# Side-chain replacements in a nanobody against a HalOD1 domain

The target is a HalOD1 output domain-containing protein from Halegenticoccus soli: MTTEETPRESDPSRYRLRPFELPSEGVYFAVAAAKNCSPLELQPLDVAIDPDALDALFRSDRGAEALRLTFRYCGREVVVSPDEIRVCDRRAAEPEPVDD

The starting nanobody is: EVQLVESGGGLVQAGGSLGLSCSASGLTVSEYAMGWYRQAPGKQREFVARIFSIGVIEYADTVKGRFTISRDNAKNTVYLQMNSLKPEDTAVYYCSSLRRGVPRYWGQGTLVTVSS

The two are predicted to dock like this:
């Protein structure tokens, strides 16, 4: 499935972390973009995962090549990696989403 | 050199209010996730409130509705307004700064004592 609003090379379900950005900050931006709202409108991330723990796990000075963390937040599956956050459109308690 | 300096601690009656300040030098508060943590005697340091560089704010459940974090970028200062104080809020309060790729910084702490 393609979205008409998004350039082919820019996937709104993927958020590229800048080197200085905390993963917790990135999760707010990524989920807000996926829901087409402001990060300020989202329920606190703390209800889904401890932001301090998330940020500590992905410190830039750790061996970070393959670390991935998946959790549910705001009705979405969120996947955090060292450089990227993915937000899957799959809703809670639904079958695995179909690619596309 | 980064320095975070807390001020505003003191003795206050239960039900009262107190405002804390954290003045920063050597860093720009708007570029960091700035937070308040506290440590009561005999306990581990615990999260109180944080304001992310993007403006999102989080609070510990135990202080929601009573405490307000804010920052003044022009003064390079972060604040914690504490209302409806309880004896269990008694602790040393620390300001902290966090940004990916740099060390976490802490202030010296300021003591808040809430008497019944």
């Amino acid at each position: 499935m393609t979205t008409e609003e998004t350039p082919r090379e820019s996937d709104p379900s993927r958020y590229r972390l800048r080197p200085f950005e905390l993963p917790s900050e990135g999760v707010y931006f990524a989920v807000a973009a996926a829901k087409n709202c402001s990060p300020l409108e989202l329920q606190p991330l703390d209800v889904a995962i401890d932001p301090d723990a998330l940020d500590a796990l992905f410190r830039s000075d750790r061996g970070a090549e393959a670390l991935r963390l998946t959790f549910r937040y705001c009705g979405r599956e969120v996947v955090v990696s060292p450089d990227e956050i993915r937000v899957c459109d799959r809703r809670a308690a639904e079958p695995e989403p179909v690619d596309d | 050199e980064v320095q975070l300096v807390e001020s505003g601690g003191g003795l206050v009656q239960a039900g009262g209010s107190l405002g804390l300040s954290c003045s920063a030098s050597g860093l720009t508060v708007s570029e960091y996730a700035m937070g308040w943590y506290r440590q009561a005697p005999g306990k581990q340091r615990e999260f109180v409130a944080r304001i992310f560089s993007i403006g999102v704010i989080e609070y510990a459940d135990t202080v929601k509705g009573r405490f307000t974090i804010s920052r003044d970028n022009a003064k390079n200062t972060v604040y914690l307004q504490m209302n409806s104080l309880k004896p269990e809020d008694t602790a040393v309060y620390y300001c902290s700064s966090l940004r990916r790729g740099v060390p976490r910084y802490w202030g010296q702490g300021t003591l808040v004592t809430v008497s019944s």

The site combines exposed nonpolar and aromatic target residues (F20, L22, Y28, F29, P39, L40) with acidic ones (E25, D52, D55). The binder's CDR2 covers the area around target Y28, while CDR3 reaches target F20 and L22. Numbering is sequential along each chain, not an antibody scheme.

All structures and binding outcomes here are computed predictions, and none has been measured. Each trial modifies the baseline, the best design so far.

## Trial 1

S53D + V56S + R99F + R100F ranks far lower than the baseline. No reliable pose emerges, so only the old contacts offer clues. Binder S53 hydrogen-bonds to target E25, which an aspartate could repel, and V56 covers target Y28, P39 and L40. Both binder arginines touch target F20, but R100 also hydrogen-bonds to the backbone of target F58 and P82, which a phenyl ring cannot do.

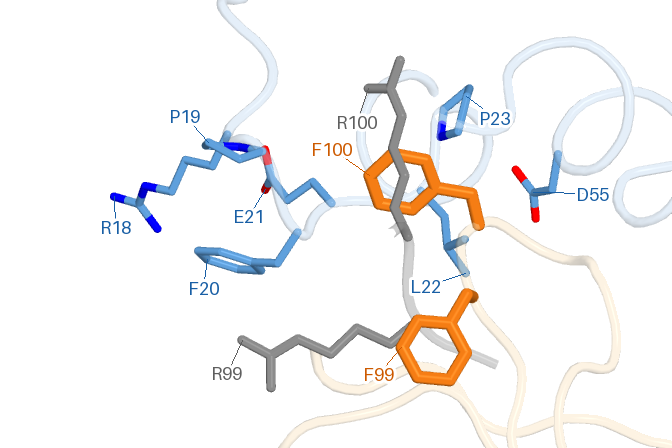
R99F and R100F overlaid on the earlier pose near target F20, E21 and L22, with old side chains gray, new ones orange and target residues blue. In every panel, a dashed line is a polar contact in that particular model; some don't hold up in repeat predictions, and the text doesn't count them.

## Trial 2

F52L + V56I ranks lower. Binder F52 originally rests against target S24, E25 and Y28, with V56 also touching Y28. The variant adopts another pose, in which neither new residue keeps consistent contact. Both replacements stay hydrophobic, so shape probably matters here too.

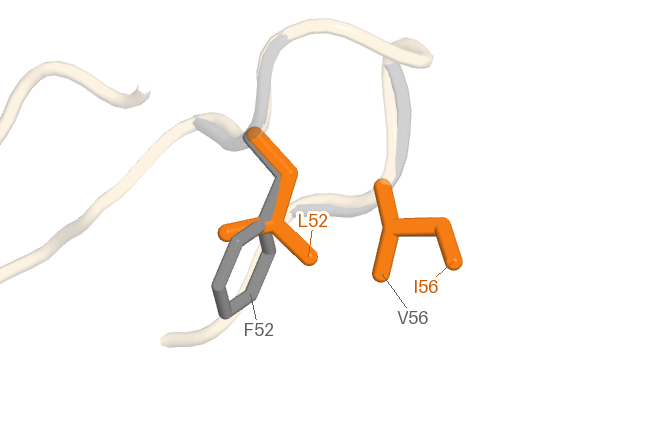
F52L and V56I, with the old binder overlaid on the new pose and no target residue near enough to draw.

## Trial 3

With S53I + I54M, the design ranks far lower. Its placement becomes uncertain. Isoleucine lacks the hydroxyl that binder S53 offers target E25, and flexible methionine may fit target Y28 and F29 less snugly than I54. Either could be responsible.

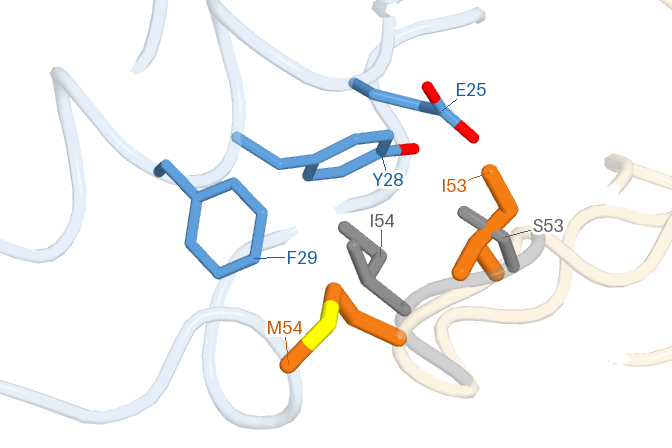
S53I and I54M overlaid on the earlier pose beside target E25, Y28 and F29.

## Trial 4

R50T + I54T + L98M + R100D also ranks far lower. There is no dependable pose. The binder gives up R50's salt bridge to target D52 and R100's hydrogen-bonding side chain, and alters its nonpolar contacts at 54 and 98. Trading two positive charges for a negative one plausibly suits this acidic surface poorly.

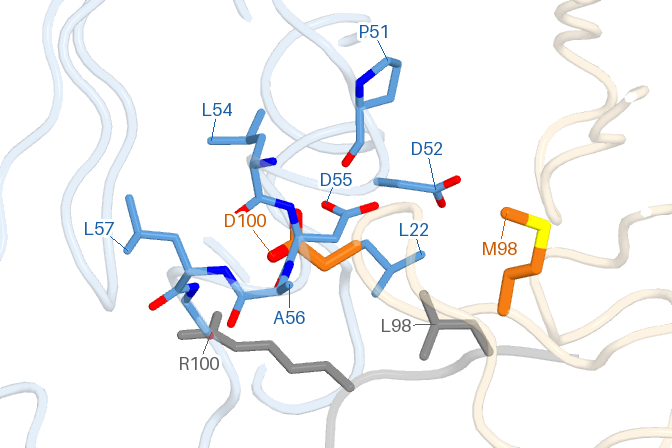
R100D and L98M overlaid on the earlier pose near target L22, D52, D55 and F58.

## Trial 5

The pair L98S + R99Q ranks far below the baseline. The model cannot place it with confidence. Binder L98 had covered target L22, and R99 had leaned on target F20. Shorter side chains and a lost positive charge may both contribute, but their effects are not separated.

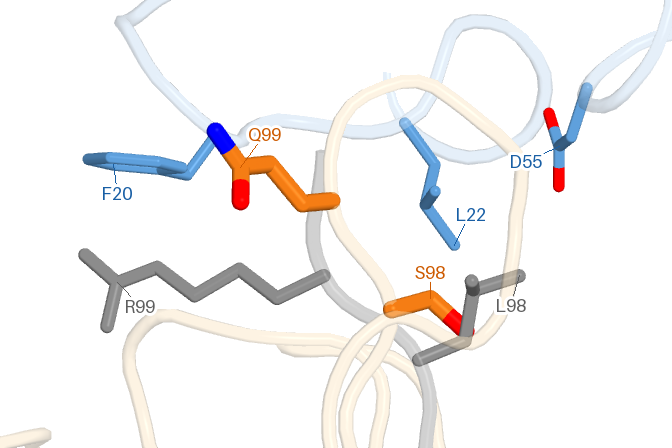
L98S and R99Q near target F20, L22 and D55.

## Trial 6

G101D + V102R ranks higher and becomes the baseline. Binder G101 only grazed target S60, whereas D101 lies against target F20, a contact that binder R99 now loses. R102 brushes target R59, where valine made no lasting contact. These modest shifts do not clearly explain the gain, though replacing glycine may steady CDR3.

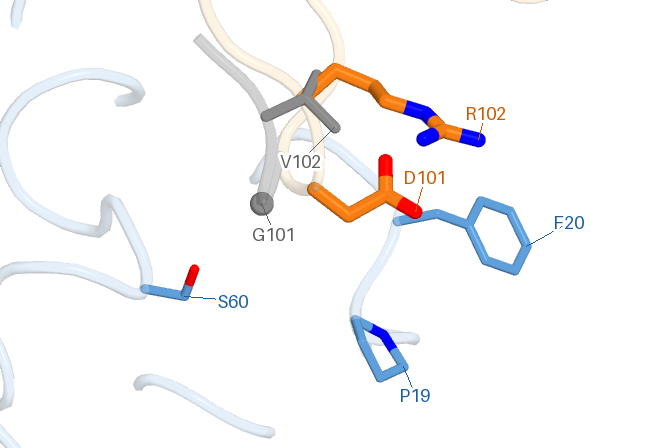
G101D and V102R near target P19, F20 and S60.

## Trial 7

R100E + D101Y ranks far lower. No trustworthy pose remains. Glutamate reverses the charge at binder position 100, and its carboxylate cannot donate hydrogen bonds to the backbone carbonyls of target F58 and P82. That is a plausible cause, although the bulky tyrosine could also disturb the loop.

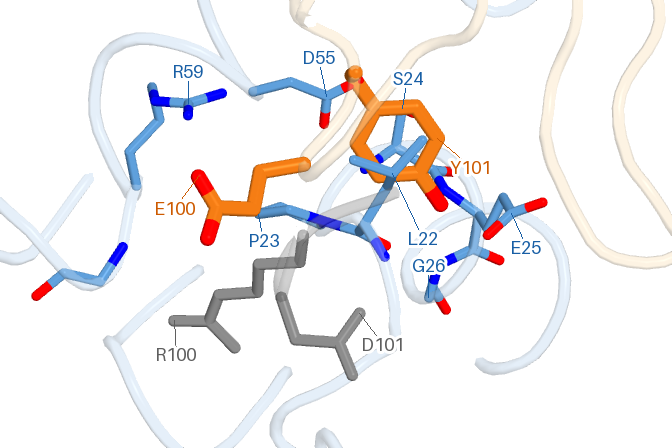
R100E and D101Y overlaid on the earlier pose near target L22, E25, D55 and R59.

## Trial 8

A33K + F52Y ranks higher, and both replacements are carried forward. In CDR1, A33 scarcely reached target L22. Lysine lays its carbon chain against that leucine and forms salt bridges with target D52 and D55, matching both the nonpolar and acidic parts of the site.

Binder Y52 keeps the ring contacts with target S24 and Y28, though not E25. Binder R99 regains target F20, while S53 loses its backbone bond to target E25. The salt bridges are the likeliest benefit, but lysine is not tested alone.

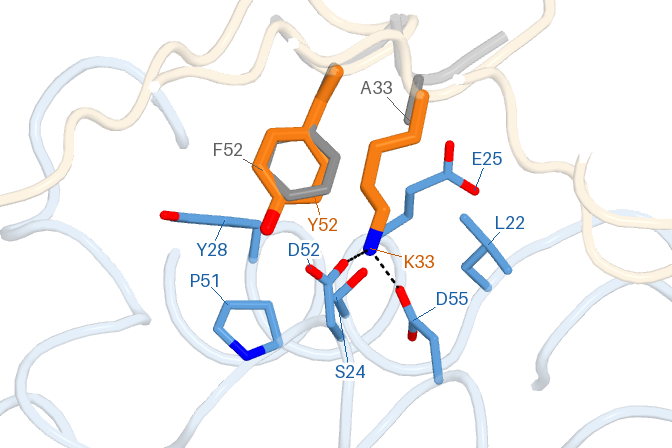
A33K and F52Y among target L22, S24, Y28, D52 and D55.

## Trial 9

R100I + D101G ranks far lower. Binder I100 still touches target E21 and L22, but the hydrogen bonds to target F20, F58, S60 and P82 disappear. G101 no longer reaches target F20. Binder R102 gains a backbone bond to target R59, while Y37 and I54 lose some packing. Nonpolar bulk seems a poor substitute for arginine's network, with the glycine possibly adding to the loss.

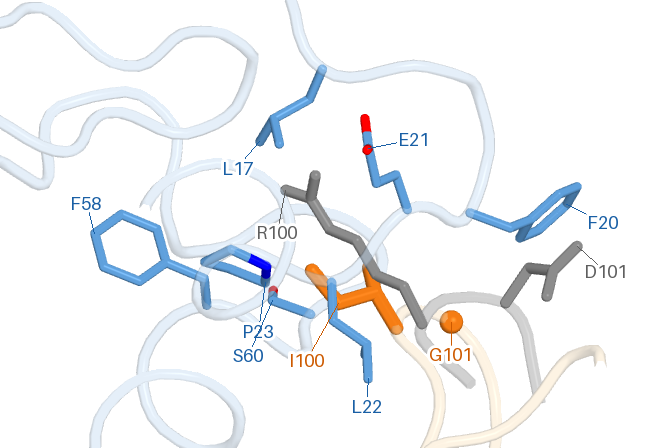
R100I and D101G near target F20, E21, L22, F58 and S60.

## Trial 10

The combination K33T + I54T + Y59W + D101G ranks far lower. Binder T33 retains contact with target L22 but loses both salt bridges, suggesting that lysine's charged tip matters. T54 keeps target F29 but loses P39, G101 leaves target F20, and W59 finds no stable partner. A new hydrogen bond from binder E58 to the backbone of target D46 evidently does not compensate.

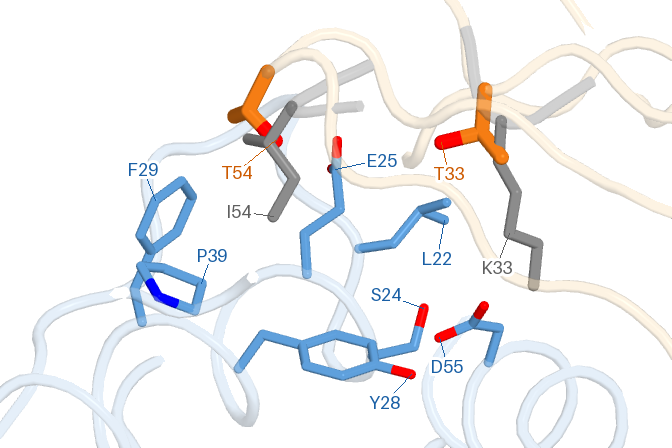
K33T and I54T near target L22, Y28, F29, P39 and D55.

## Trial 11

K33S + R99S ranks far below the baseline. The pose is unresolved. Serine at binder position 33 cannot form salt bridges with target D52 and D55, and S99 offers little surface to target F20. Earlier designs dock with alanine at 33, so the missing bridges are probably not the whole explanation.

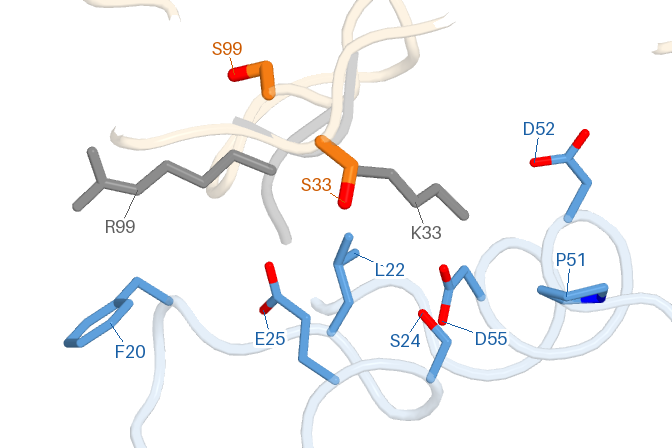
K33S and R99S overlaid on the earlier pose near target F20, L22, D52 and D55.

## Trial 12

L98S + R104K ranks about level with the baseline, which is retained. Binder S98 only skims target L22, and K104 sits at the edge of target D52 without arginine's salt bridge. Both contacts appear dispensable here, perhaps because binder K33 engages the same two residues. The trial 5 result may therefore reflect R99Q or the absence of that lysine.

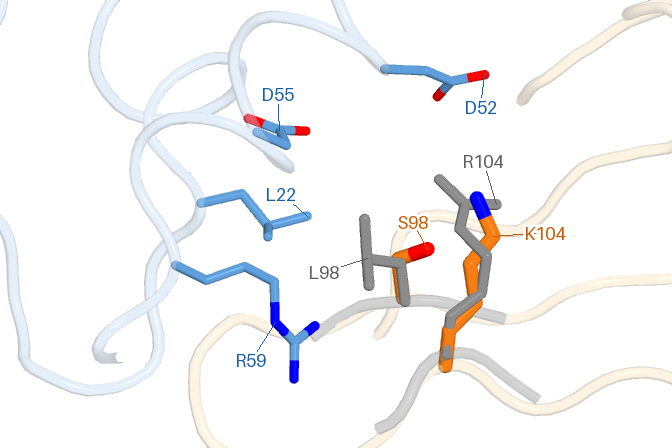
L98S and R104K near target L22, D52 and D55.

## Trial 13

S53T + L98S + R99H + P103K ranks higher and becomes the baseline. Binder T53 keeps the hydroxyl bond to target E25, restores the backbone bond and adds packing, plausibly through its extra methyl group. K103 lies against target R59, whereas proline had no consistent contact.

Binder S98 and H99 touch the target only lightly, and R100 trades its backbone-to-backbone bond with target F20 for one with S60. The gain could come from CDR2, the adjusted CDR3 or both.

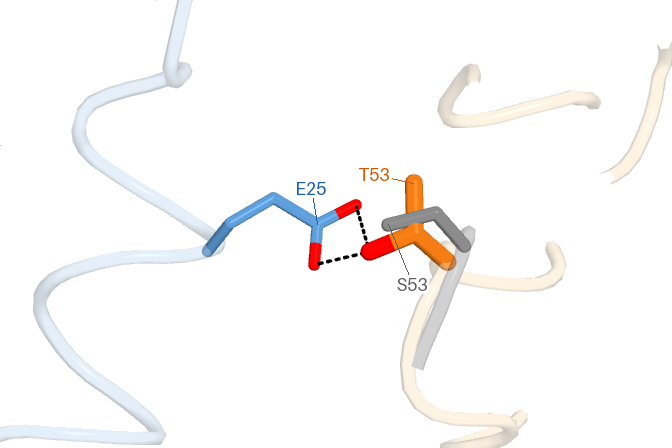
S53T beside target E25.

## Trial 14

K33L + R50G + G55E + Y59G ranks far lower. It yields no convincing pose. Binder K33 and R50 both form salt bridges with target D52, so removing them together strips much of the charge pairing there. The replacements at binder 55 and 59 affect only marginal contacts, but could disturb CDR2's shape.

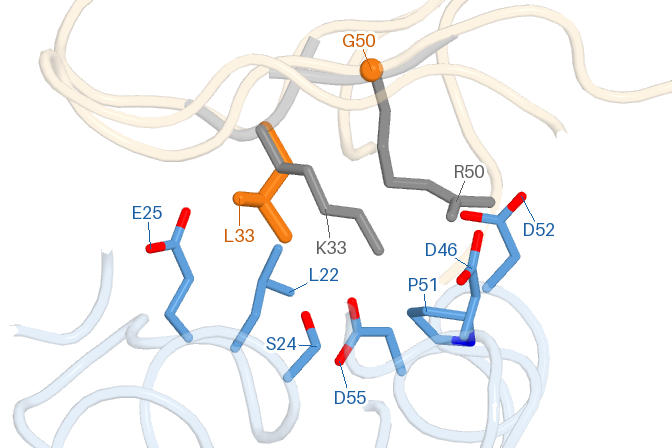
K33L and R50G overlaid on the earlier pose near target L22, P51, D52 and D55.

## Trial 15

With D101E + R102L, the design ranks far lower. Binder E101 still touches target F20, and H99 joins it. However, L102 loses the backbone bond to target R59, K103 leaves that residue too, and R100 loses a backbone bond to target S60. The replacements seem to loosen CDR3 from this edge of the site.

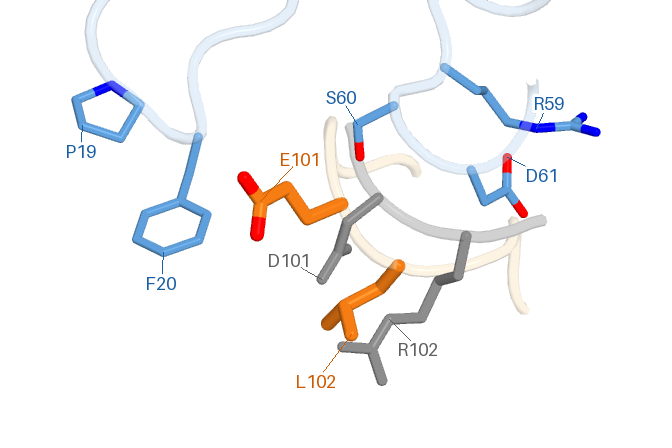
D101E and R102L near target F20, R59 and S60.

## Trial 16

R50I + S98R + R102N + K103L ranks far lower. Its docking is uncertain. Isoleucine removes binder R50's salt bridge to target D52, and both binder residues that contact target R59 change. Arginine at 98 may also crowd the space beside target L22. No single cause can be assigned.

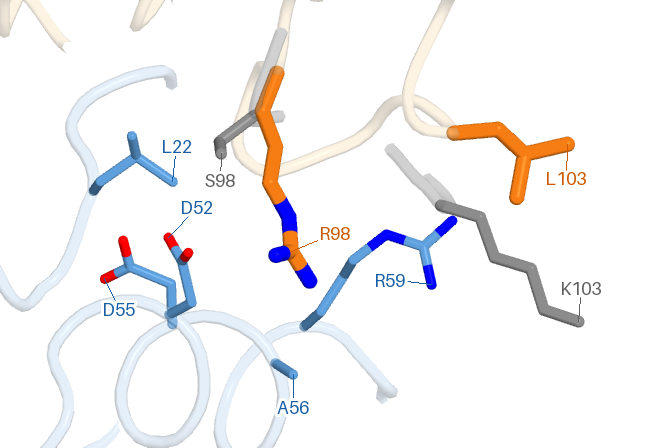
S98R and K103L overlaid on the earlier pose near target L22, D55 and R59.

## What the predictions favor

The best design comes from trial 13 and carries A33K + F52Y + S53T + L98S + R99H + G101D + V102R + P103K: EVQLVESGGGLVQAGGSLGLSCSASGLTVSEYKMGWYRQAPGKQREFVARIYTIGVIEYADTVKGRFTISRDNAKNTVYLQMNSLKPEDTAVYYCSSSHRDRKRYWGQGTLVTVSS

It ranks far higher than the start, with a confidently predicted interface.

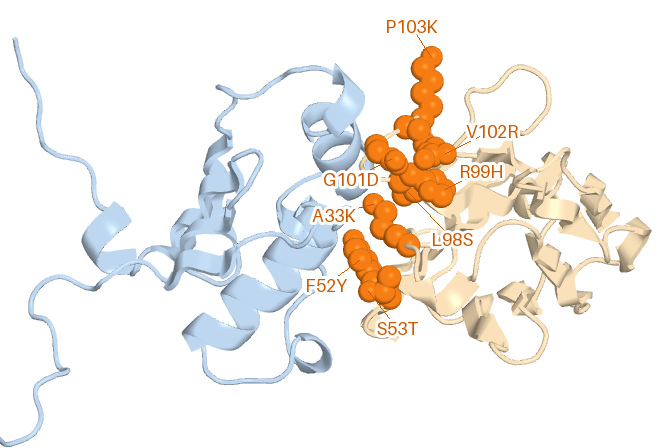
The final complex, with the target pale blue, the binder pale orange and side chains that differ from the start as orange spheres.

The predictions favor long, positive side chains facing target D52 and D55: binder K33 reaches both, while R50 and the hydrogen-bonding Y37 support D52. Around target Y28, they favor an aromatic ring at binder 52, branched nonpolar residues at 54 and 56, and E58 as a hydrogen-bond partner. A small hydroxyl side chain at 53 suits target E25.

In CDR3, arginine at 100 ties into the target's backbone, and every variant without it ranks far lower. Binder D101, R102 and K103 complete the contacts with target F20 and R59. Position 98 tolerates serine once K33 is present, and 104 accepts lysine in that setting.

The changes to avoid are removing the positive charge at 33 or 50, the hydroxyl at 53 or the arginine at 100. Since every trial combines replacements, these preferences for individual positions remain inferences.